Student: One valine on a strand of this target has the nanobody's CDR1 and CDR2 loops gathered around it. The target is a ribosomal protein/NADH dehydrogenase domain-containing protein from Theileria orientalis.

Target sequence: MIHPRRLDRIIHASPLSLKYISKVTLRFSNENKLAKSFVRDYFPLMAHENPHIQFHNKCVENKPEHCVIHLEDGSSRVFNLRFYLYPQQLMQRILDLNDD

Starting nanobody: DVQLVESGGGSVQAGGSLRLSCAASGKTRSILAMGWFRQAPGKEREGVAAGFTSAGDTYYADSVKGRFTVSLDNAENTVYLQMNSLKPEDTALYYCAAATDYDGDLLDPSEYDYWGQGTQVTVSS

A model of the two together, with the target as the first chain:
């Protein structure tokens, strides 16, 4: 795993190419600091060079918290937010979908 | 679009085990979640067990926790339900279902777009 601070520097230094993604939806409670940080910091970076992506976030209570990535080929991937300590880890999982 | 075919139902004595299988075909890349539902005569269809195809999360009705296990095989587009320690109240028609989107409750039948024909499970005392 790339150290979180190093990954963050790499992501901020270069525009992201996310042409394989059509929609990103986060479902999280107001208590989820990782998800709030991800929306604040990473949604703008992802959108910068990718105007085709639709972004949604939804506040949920007492329900599982997930990131759902809809791909341009019609498939979807779901990431459970409880498995991540840092938002950079979630971003890396999303970037890894390019090679799937 | 998506076709679902259940198998593995049958009759067993209380305390016995059965394993249900559900194979998906068609536009299976759109499937986000799969689940098992059941309906006994005169009752509403209820969620039993479900999981996401990519996240590994699984969810169970309280009445089956510890006895039933759902598993998904994405390579085969197949979901399984291992049913152990079966009770007469588990007698029902069991349905496989698939969802292409998600709004927070995988055990809610209204979340599911595609349904199988059902397979009967009968548990005798």
């Amino acid at each position: 795993m790339i150290h979180p601070r190093r990954l963050d520097r790499i992501i901020h230094a270069s525009p992201l190419s996310l042409k394989y993604i059509s929609k990103v939806t986060l479902r999280f409670s107001n208590e989820n600091k990782l998800a709030k940080s991800f929306v604040r910091d990473y949604f703008p970076l992802m959108a910068h060079e990718n105007p085709h992506i639709q972004f949604h976030n939804k506040c949920v209570e007492n329900k599982p918290e997930h990131c759902v990535i809809h791909l341009e080929d019609g498939s979807s991937r779901v990431f459970n937010l409880r498995f991540y300590l840092y938002p950079q880890q979630l971003m890396q999982r999303i970037l890894d979908l390019n090679d799937d | 679009d998506v076709q679902l075919v259940e198998s593995g139902g049958g009759s067993v004595q209380a305390g016995g085990s059965l394993r249900l299988s559900c194979a998906a075909s068609g536009k299976t890349r759109s499937i986000l979640a799969m689940g098992w539902f059941r309906q006994a005569p005169g009752k509403e269809r209820e969620g039993v067990a479900a999981g996401f195809t990519s996240a590994g999360d699984t969810y169970y009705a309280d009445s089956v926790k510890g006895r039933f296990t759902v598993s998904l095989d994405n390579a085969e587009n197949t979901v399984y339900l291992q049913m152990n320690s079966l009770k007469p109240e588990d007698t029902a028609l069991y349905y496989c279902a698939a969802a292409t989107d998600y709004d927070g409750d995988l055990l809610d039948p209204s979340e599911y777009d595609y349904w199988g024909q059902g397979t009967q499970v009968t548990v005798s005392s």

Tutor: That valine is Val78, numbering each chain sequentially rather than by an antibody scheme. Mutated residues are always the binder's, and their partners the target's. Every structure and outcome here is computed, not measured.

Student: The first design has isoleucine in place of Ser30, which grazes Gly74 from CDR1, and glutamate in place of Tyr102, which rests against Arg27 from CDR3. Would that hurt the grip?

Tutor: Yes, predicted binding weakens, and the start remains the current lead. No reliable pose emerges. Glutamate might seem to suit arginine, but the lost ring may matter more.

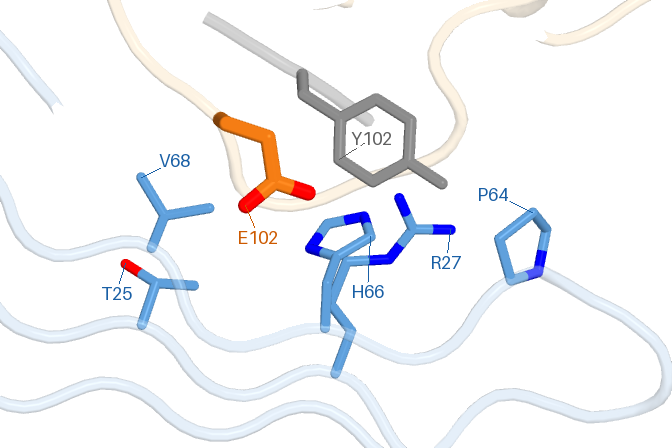
Glutamate in place of Tyr102 near Thr25, Arg27 and His66, with old side chains gray, new ones orange and target residues blue. Each close-up shows one of several predicted models, with close polar atoms joined by dashes; the text counts only contacts that most of the models share.

Student: In CDR2, Phe52 lies against His66 and Val78, while Ser54 touches Arg77 and hydrogen-bonds to Val78's backbone. How do tryptophan in place of Phe52 and aspartate in place of Ser54 affect the favourability of binding?

Tutor: It is predicted to fall, with the binder's placement uncertain. Either larger side chain could crowd the strand.

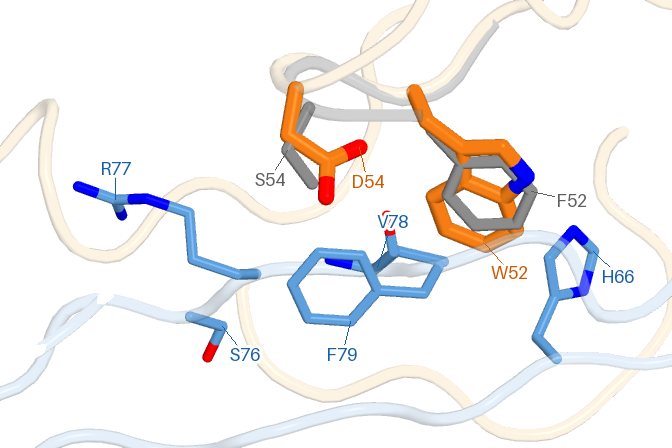
Tryptophan at 52 and aspartate at 54, overlaid on the earlier pose near His66, Arg77 and Val78.

Student: Is tyrosine in place of Phe52, with alanine in place of Tyr102, bad news? Those rings meet His66 and Val78, and Arg27, respectively.

Tutor: Yes, modelled binding suffers, and no clear pose forms. Alanine gives up a broad contact surface, though the added hydroxyl could also contribute.

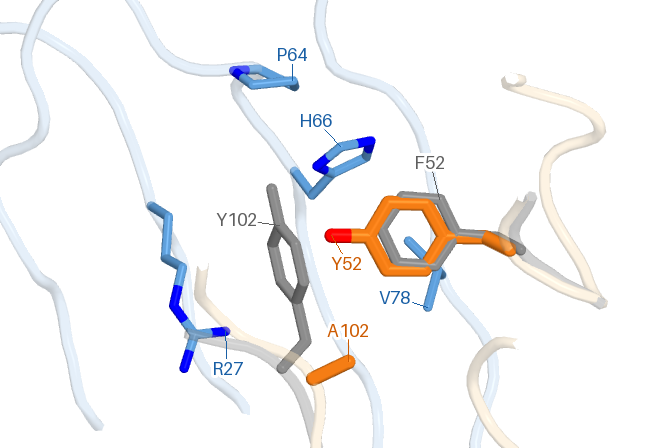
Tyrosine at 52 and alanine at 102, overlaid on the earlier pose near Arg27, His66 and Val78.

Student: Tyr59 in CDR2 leans on Pro64, and Asp103 in CDR3 brushes Arg27 and Lys58. Do methionine in place of Tyr59 and proline in place of Asp103 bring stronger binding?

Tutor: No, it is expected to weaken. The pose is unresolved; losing a ring or stiffening CDR3 could be responsible.

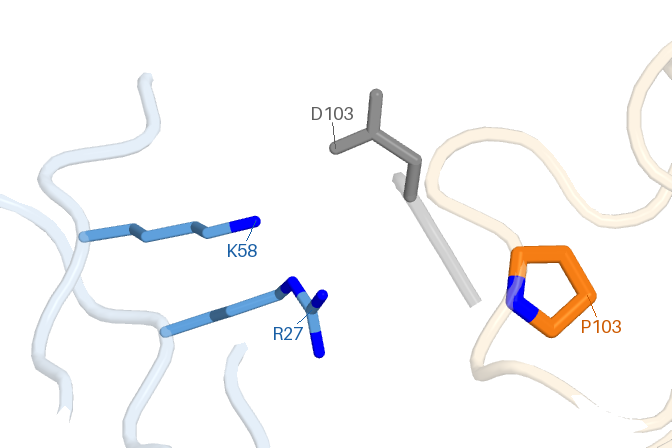
Proline in place of Asp103, overlaid on the earlier pose near Arg27 and Lys58.

Student: How does tyrosine in place of Phe52, with threonine in place of Ser54, stack up? Both original residues contact Val78.

Tutor: Behind the current lead in the prediction, without a dependable pose. Even conservative mutations fare poorly together here, suggesting a close fit.

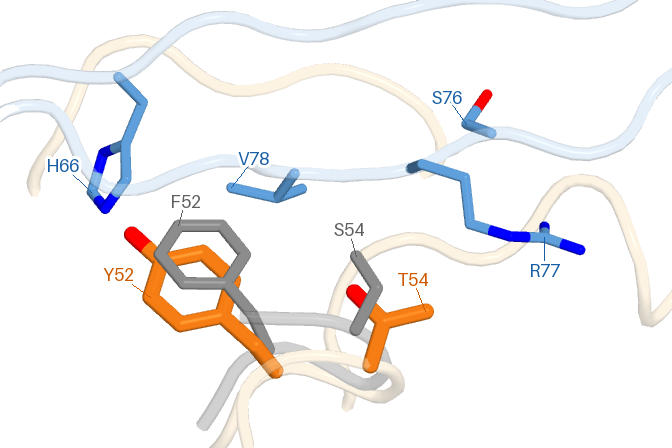
Tyrosine at 52 and threonine at 54 near His66, Arg77 and Val78.

Student: Would threonine in place of Ser30, barely reaching Gly74, and asparagine in place of Ala55, a CDR2 residue against Val78, strengthen the grip?

Tutor: Yes, greatly in the prediction, making this the current lead. Thr30 settles against Gly74, and Asn55 hydrogen-bonds to Val78's backbone. The binder's Arg29 adds contact with Asp73, though its Asp57 loses a hydrogen bond to His66. An amide suits exposed strand backbone, which may help, but the mutations share the credit.

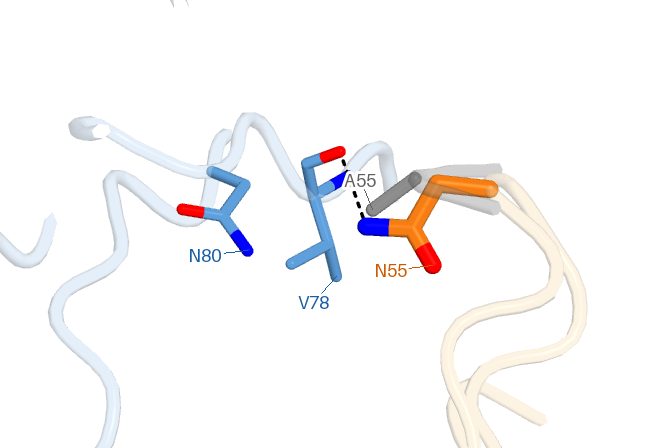
Asparagine in place of Ala55 near Val78 and Asn80.

Student: Leu32 in CDR1 now touches Ser76 and Val78. Would serine in place of Leu32, with glycine in place of Ser54, the Val78 backbone partner, hurt?

Tutor: Yes, predicted binding drops sharply, and no trustworthy pose remains. Trimming both probably leaves Val78 poorly covered.

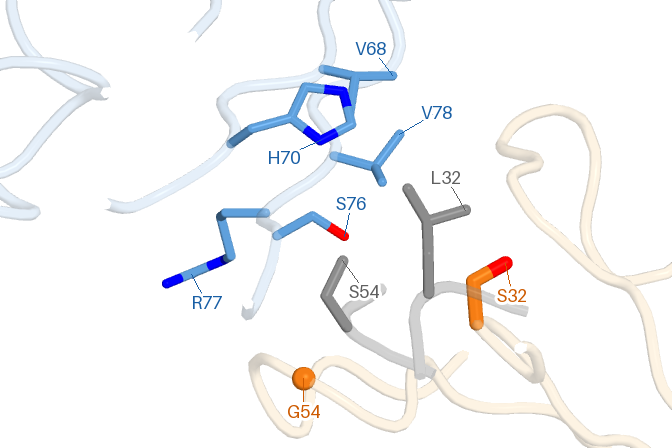
Serine at 32 and glycine at 54 near Ser76, Arg77 and Val78.

Student: What happens to favourability with asparagine in place of Leu32, beside Ser76 and Val78, and proline in place of Tyr102, beside Arg27?

Tutor: The computed value falls steeply, with no settled arrangement. A polar amide may suit valine's side chain poorly, and proline cannot replace tyrosine's broad face.

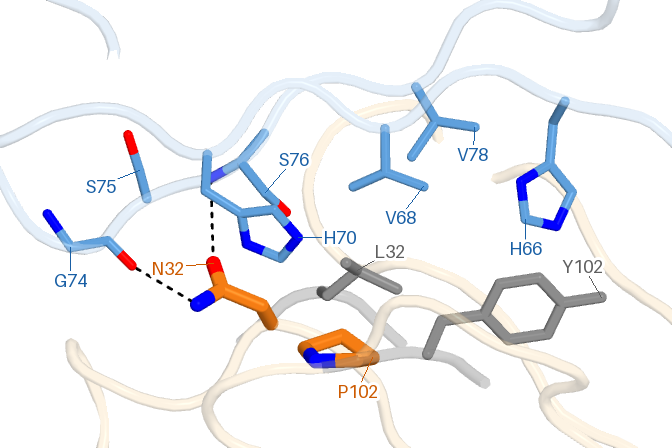
Asparagine at 32 and proline at 102 near His66, Ser76 and Val78.

Student: Is tryptophan in place of Tyr102, with tyrosine in place of Gly104, bad news? Tyr102 contacts Arg27, while the glycine only skims Arg27 and Lys63.

Tutor: No, good news: predicted binding rises, and this becomes the current lead. Trp102 spans Thr25, Arg27, His66 and Val68, and Tyr104 lies against Lys63. The binder's Asn55 also nestles against Val78, and its Asp57 regains the His66 hydrogen bond. Aromatic faces suit arginine and lysine, so both rings plausibly help.

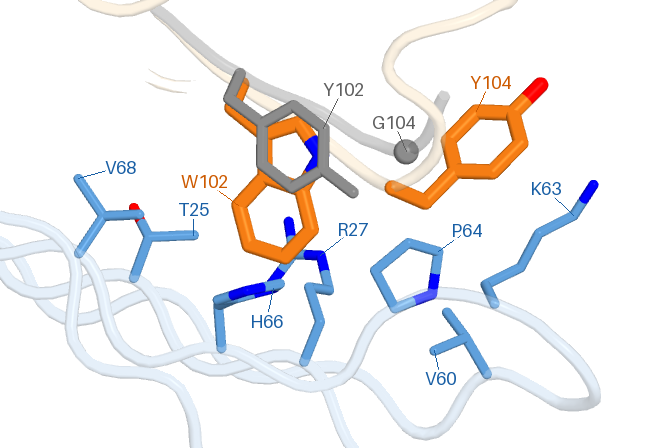
Tryptophan at 102 and tyrosine at 104 near Thr25, Arg27, Lys63, His66 and Val68.

Student: Leu32 now only brushes Val68, Ser76 and Val78; Tyr59 touches Pro64 and His66, hydrogen-bonding to the latter. Do phenylalanine in place of Leu32 and glycine in place of Tyr59 give stronger binding?

Tutor: No, modelled binding is far weaker, and the pose is doubtful. Glycine abandons Tyr59's contacts, and phenylalanine may not fit.

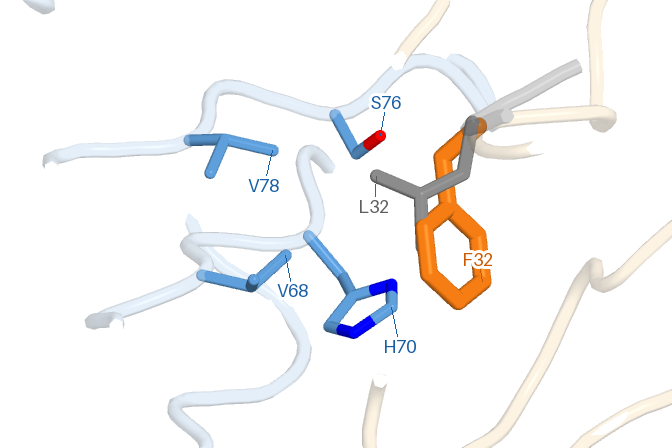
Phenylalanine in place of Leu32 near Val68, Ser76 and Val78.

Student: Phe52 and Tyr59 both meet His66. How does tryptophan in place of Phe52, with leucine in place of Tyr59, compare?

Tutor: It is predicted far behind, lacking a convincing pose. Position 52 may have no room for tryptophan, or 59 may need its ring.

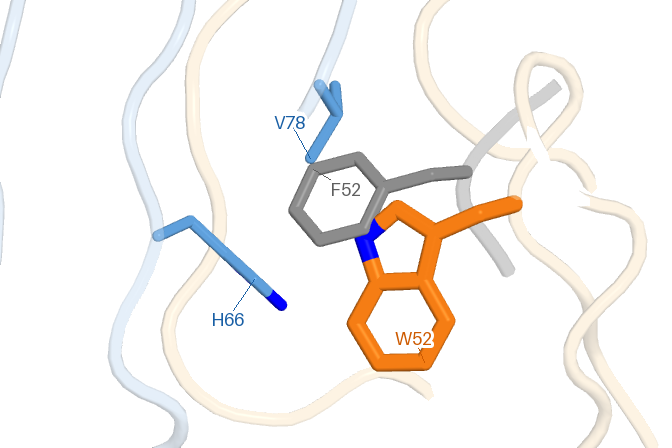
Tryptophan in place of Phe52 near His66 and Val78.

Student: Asp103 now forms salt bridges with Arg27 and Lys58, plus a backbone hydrogen bond to Arg27. Would glutamine in place of Asp103, with methionine in place of Ser54, beside Arg77 and Val78, strengthen the grip?

Tutor: No, the expected grip is much weaker, with no firm placement. Glutamine lacks the charge, and methionine is probably too long for serine's spot.

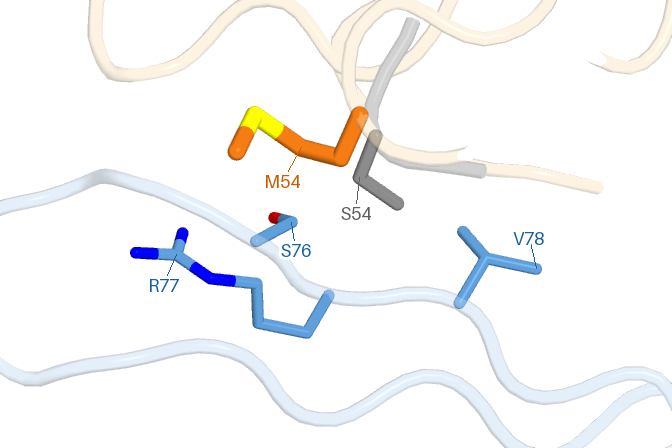
Methionine in place of Ser54 near Ser76, Arg77 and Val78.

Student: Tyr104 lies along Lys63, and Asp105 forms a salt bridge with it. Would methionine in place of Tyr104 and asparagine in place of Asp105 hurt?

Tutor: Yes, predicted binding weakens greatly. Met104 merely grazes Arg27 and Lys58, and Asn105 holds no steady contact. The binder also loses its Arg29 salt bridge to Asp73 and its Asp101 hydrogen bond to His70. Releasing Lys63 may loosen the wider interface.

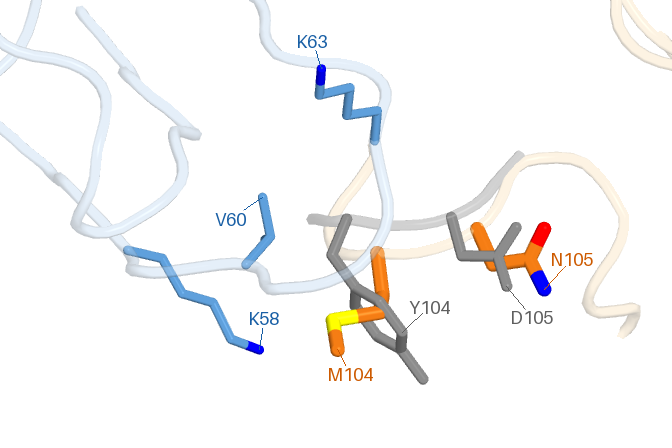
Methionine at 104 and asparagine at 105 near Lys58, Val60 and Lys63.

Student: How is favourability affected by glutamate in place of Phe52 and threonine in place of Ser54, both neighbours of Val78?

Tutor: It plunges in the prediction, and the pose is unclear. A charge against valine is likely costly, though threonine may contribute.

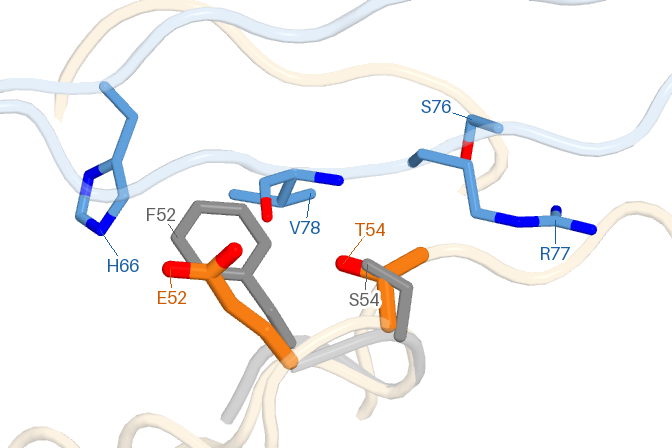
Glutamate at 52 and threonine at 54, overlaid on the earlier pose near His66, Arg77 and Val78.

Student: Is tyrosine in place of Leu32, lightly touching Val68, Ser76 and Val78, bad news alongside proline in place of Asp103, the partner of Arg27 and Lys58?

Tutor: Yes, modelled binding suffers badly, with no credible pose. Proline removes the charge and constrains the backbone, while tyrosine may be too bulky.

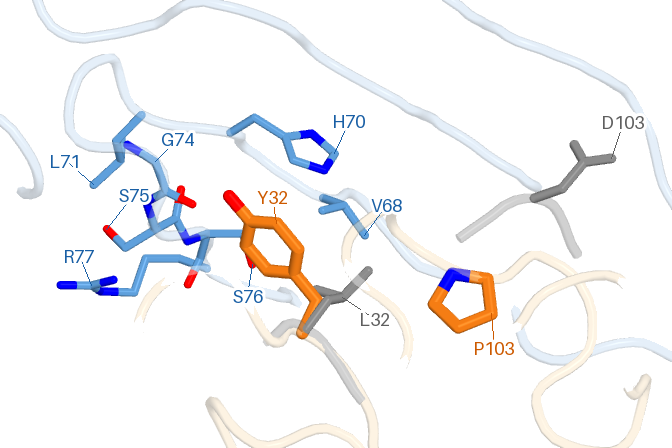
Tyrosine at 32 and proline at 103, overlaid on the earlier pose in a view including Val68, His70 and Ser76.

Student: Asp101 in CDR3 has a salt bridge with Lys23 and a hydrogen bond to His70. Does asparagine in place of Asp101 bring stronger binding?

Tutor: No, predicted binding roughly matches the current lead, which keeps aspartate. Asn101 hydrogen-bonds to both partners, so the charge seems dispensable here.

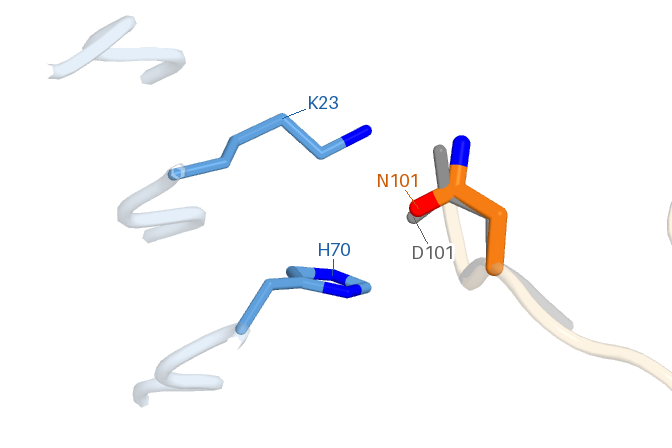
Asparagine in place of Asp101 near Lys23 and His70.

Student: How does phenylalanine in place of Tyr59 stack up? The tyrosine touches Pro64 and His66 and hydrogen-bonds to His66.

Tutor: Ahead in the prediction, so it becomes the current lead. Phe59 keeps both ring contacts without the hydrogen bond. The ring appears sufficient, though the contacts don't explain the gain.

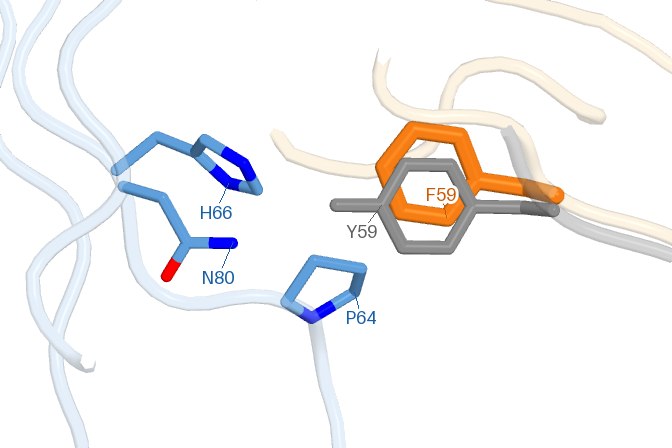
Phenylalanine in place of Tyr59 near Pro64, His66 and Asn80.

Student: Arg29 in CDR1 touches Ser75 and Asp73, forming a salt bridge with the latter. Would phenylalanine in place of Arg29, with tyrosine in place of Phe59, beside Pro64 and His66, strengthen the grip?

Tutor: No, the computed grip weakens greatly. Phe29 contacts only Gly74, and Tyr59 only Pro64. The binder's Leu32 gains contact with Val78, but its Thr30 leaves Gly74 and its Trp102 leaves Thr25. The lost salt bridge probably compounds the cost of undoing the previous gain.

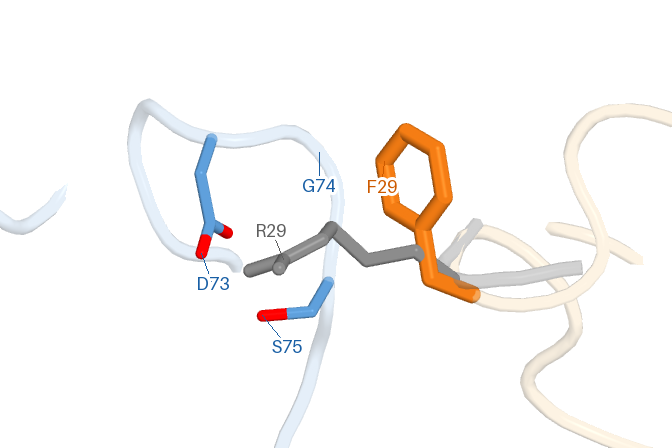
Phenylalanine in place of Arg29 near Asp73, Gly74 and Ser75.

Student: Which design is best overall?

Tutor: The one carrying Thr30, Asn55, Phe59, Trp102 and Tyr104. It is predicted to bind far better than the start, with a confidently modelled interface.

Final sequence: DVQLVESGGGSVQAGGSLRLSCAASGKTRTILAMGWFRQAPGKEREGVAAGFTSNGDTFYADSVKGRFTVSLDNAENTVYLQMNSLKPEDTALYYCAAATDWDYDLLDPSEYDYWGQGTQVTVSS

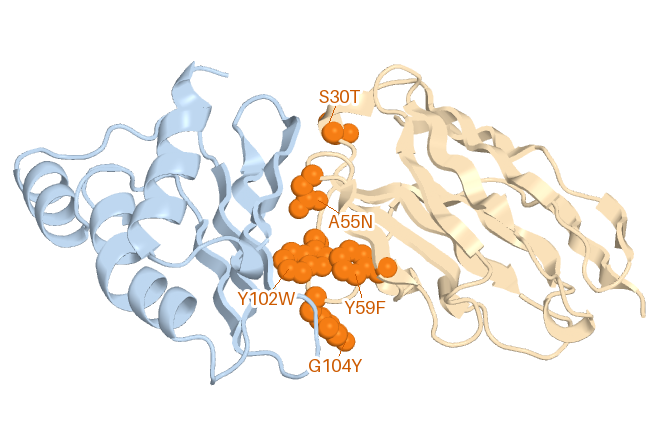
The final complex, with the target pale blue, the binder pale orange and side chains that differ from the start as orange spheres.

Student: So what does this target want?

Tutor: Around the target's Val78, the predictions favor phenylalanine at binder position 52, with serine at 54 and asparagine at 55 hydrogen-bonding to the strand's backbone. Aspartate at 57 bonds to His66 and Asn80, and phenylalanine beats tyrosine at 59, against Pro64 and His66.

In CDR3, they favor aromatic rings beside acids: tryptophan at 102 and aspartate at 103 for Arg27, tyrosine at 104 and aspartate at 105 for Lys63. Position 101 accepts aspartate or asparagine. In CDR1, they favor arginine at 29 for Asp73, threonine at 30 for Gly74, and leucine at 32.

They discourage replacing the binder's Leu32, Phe52 or Ser54, dropping the rings at 59, 102 or 104, putting proline at 102 or 103, and removing the charges at 29, 103 or 105. Those warnings come from paired mutations, so the blame on any one position remains uncertain.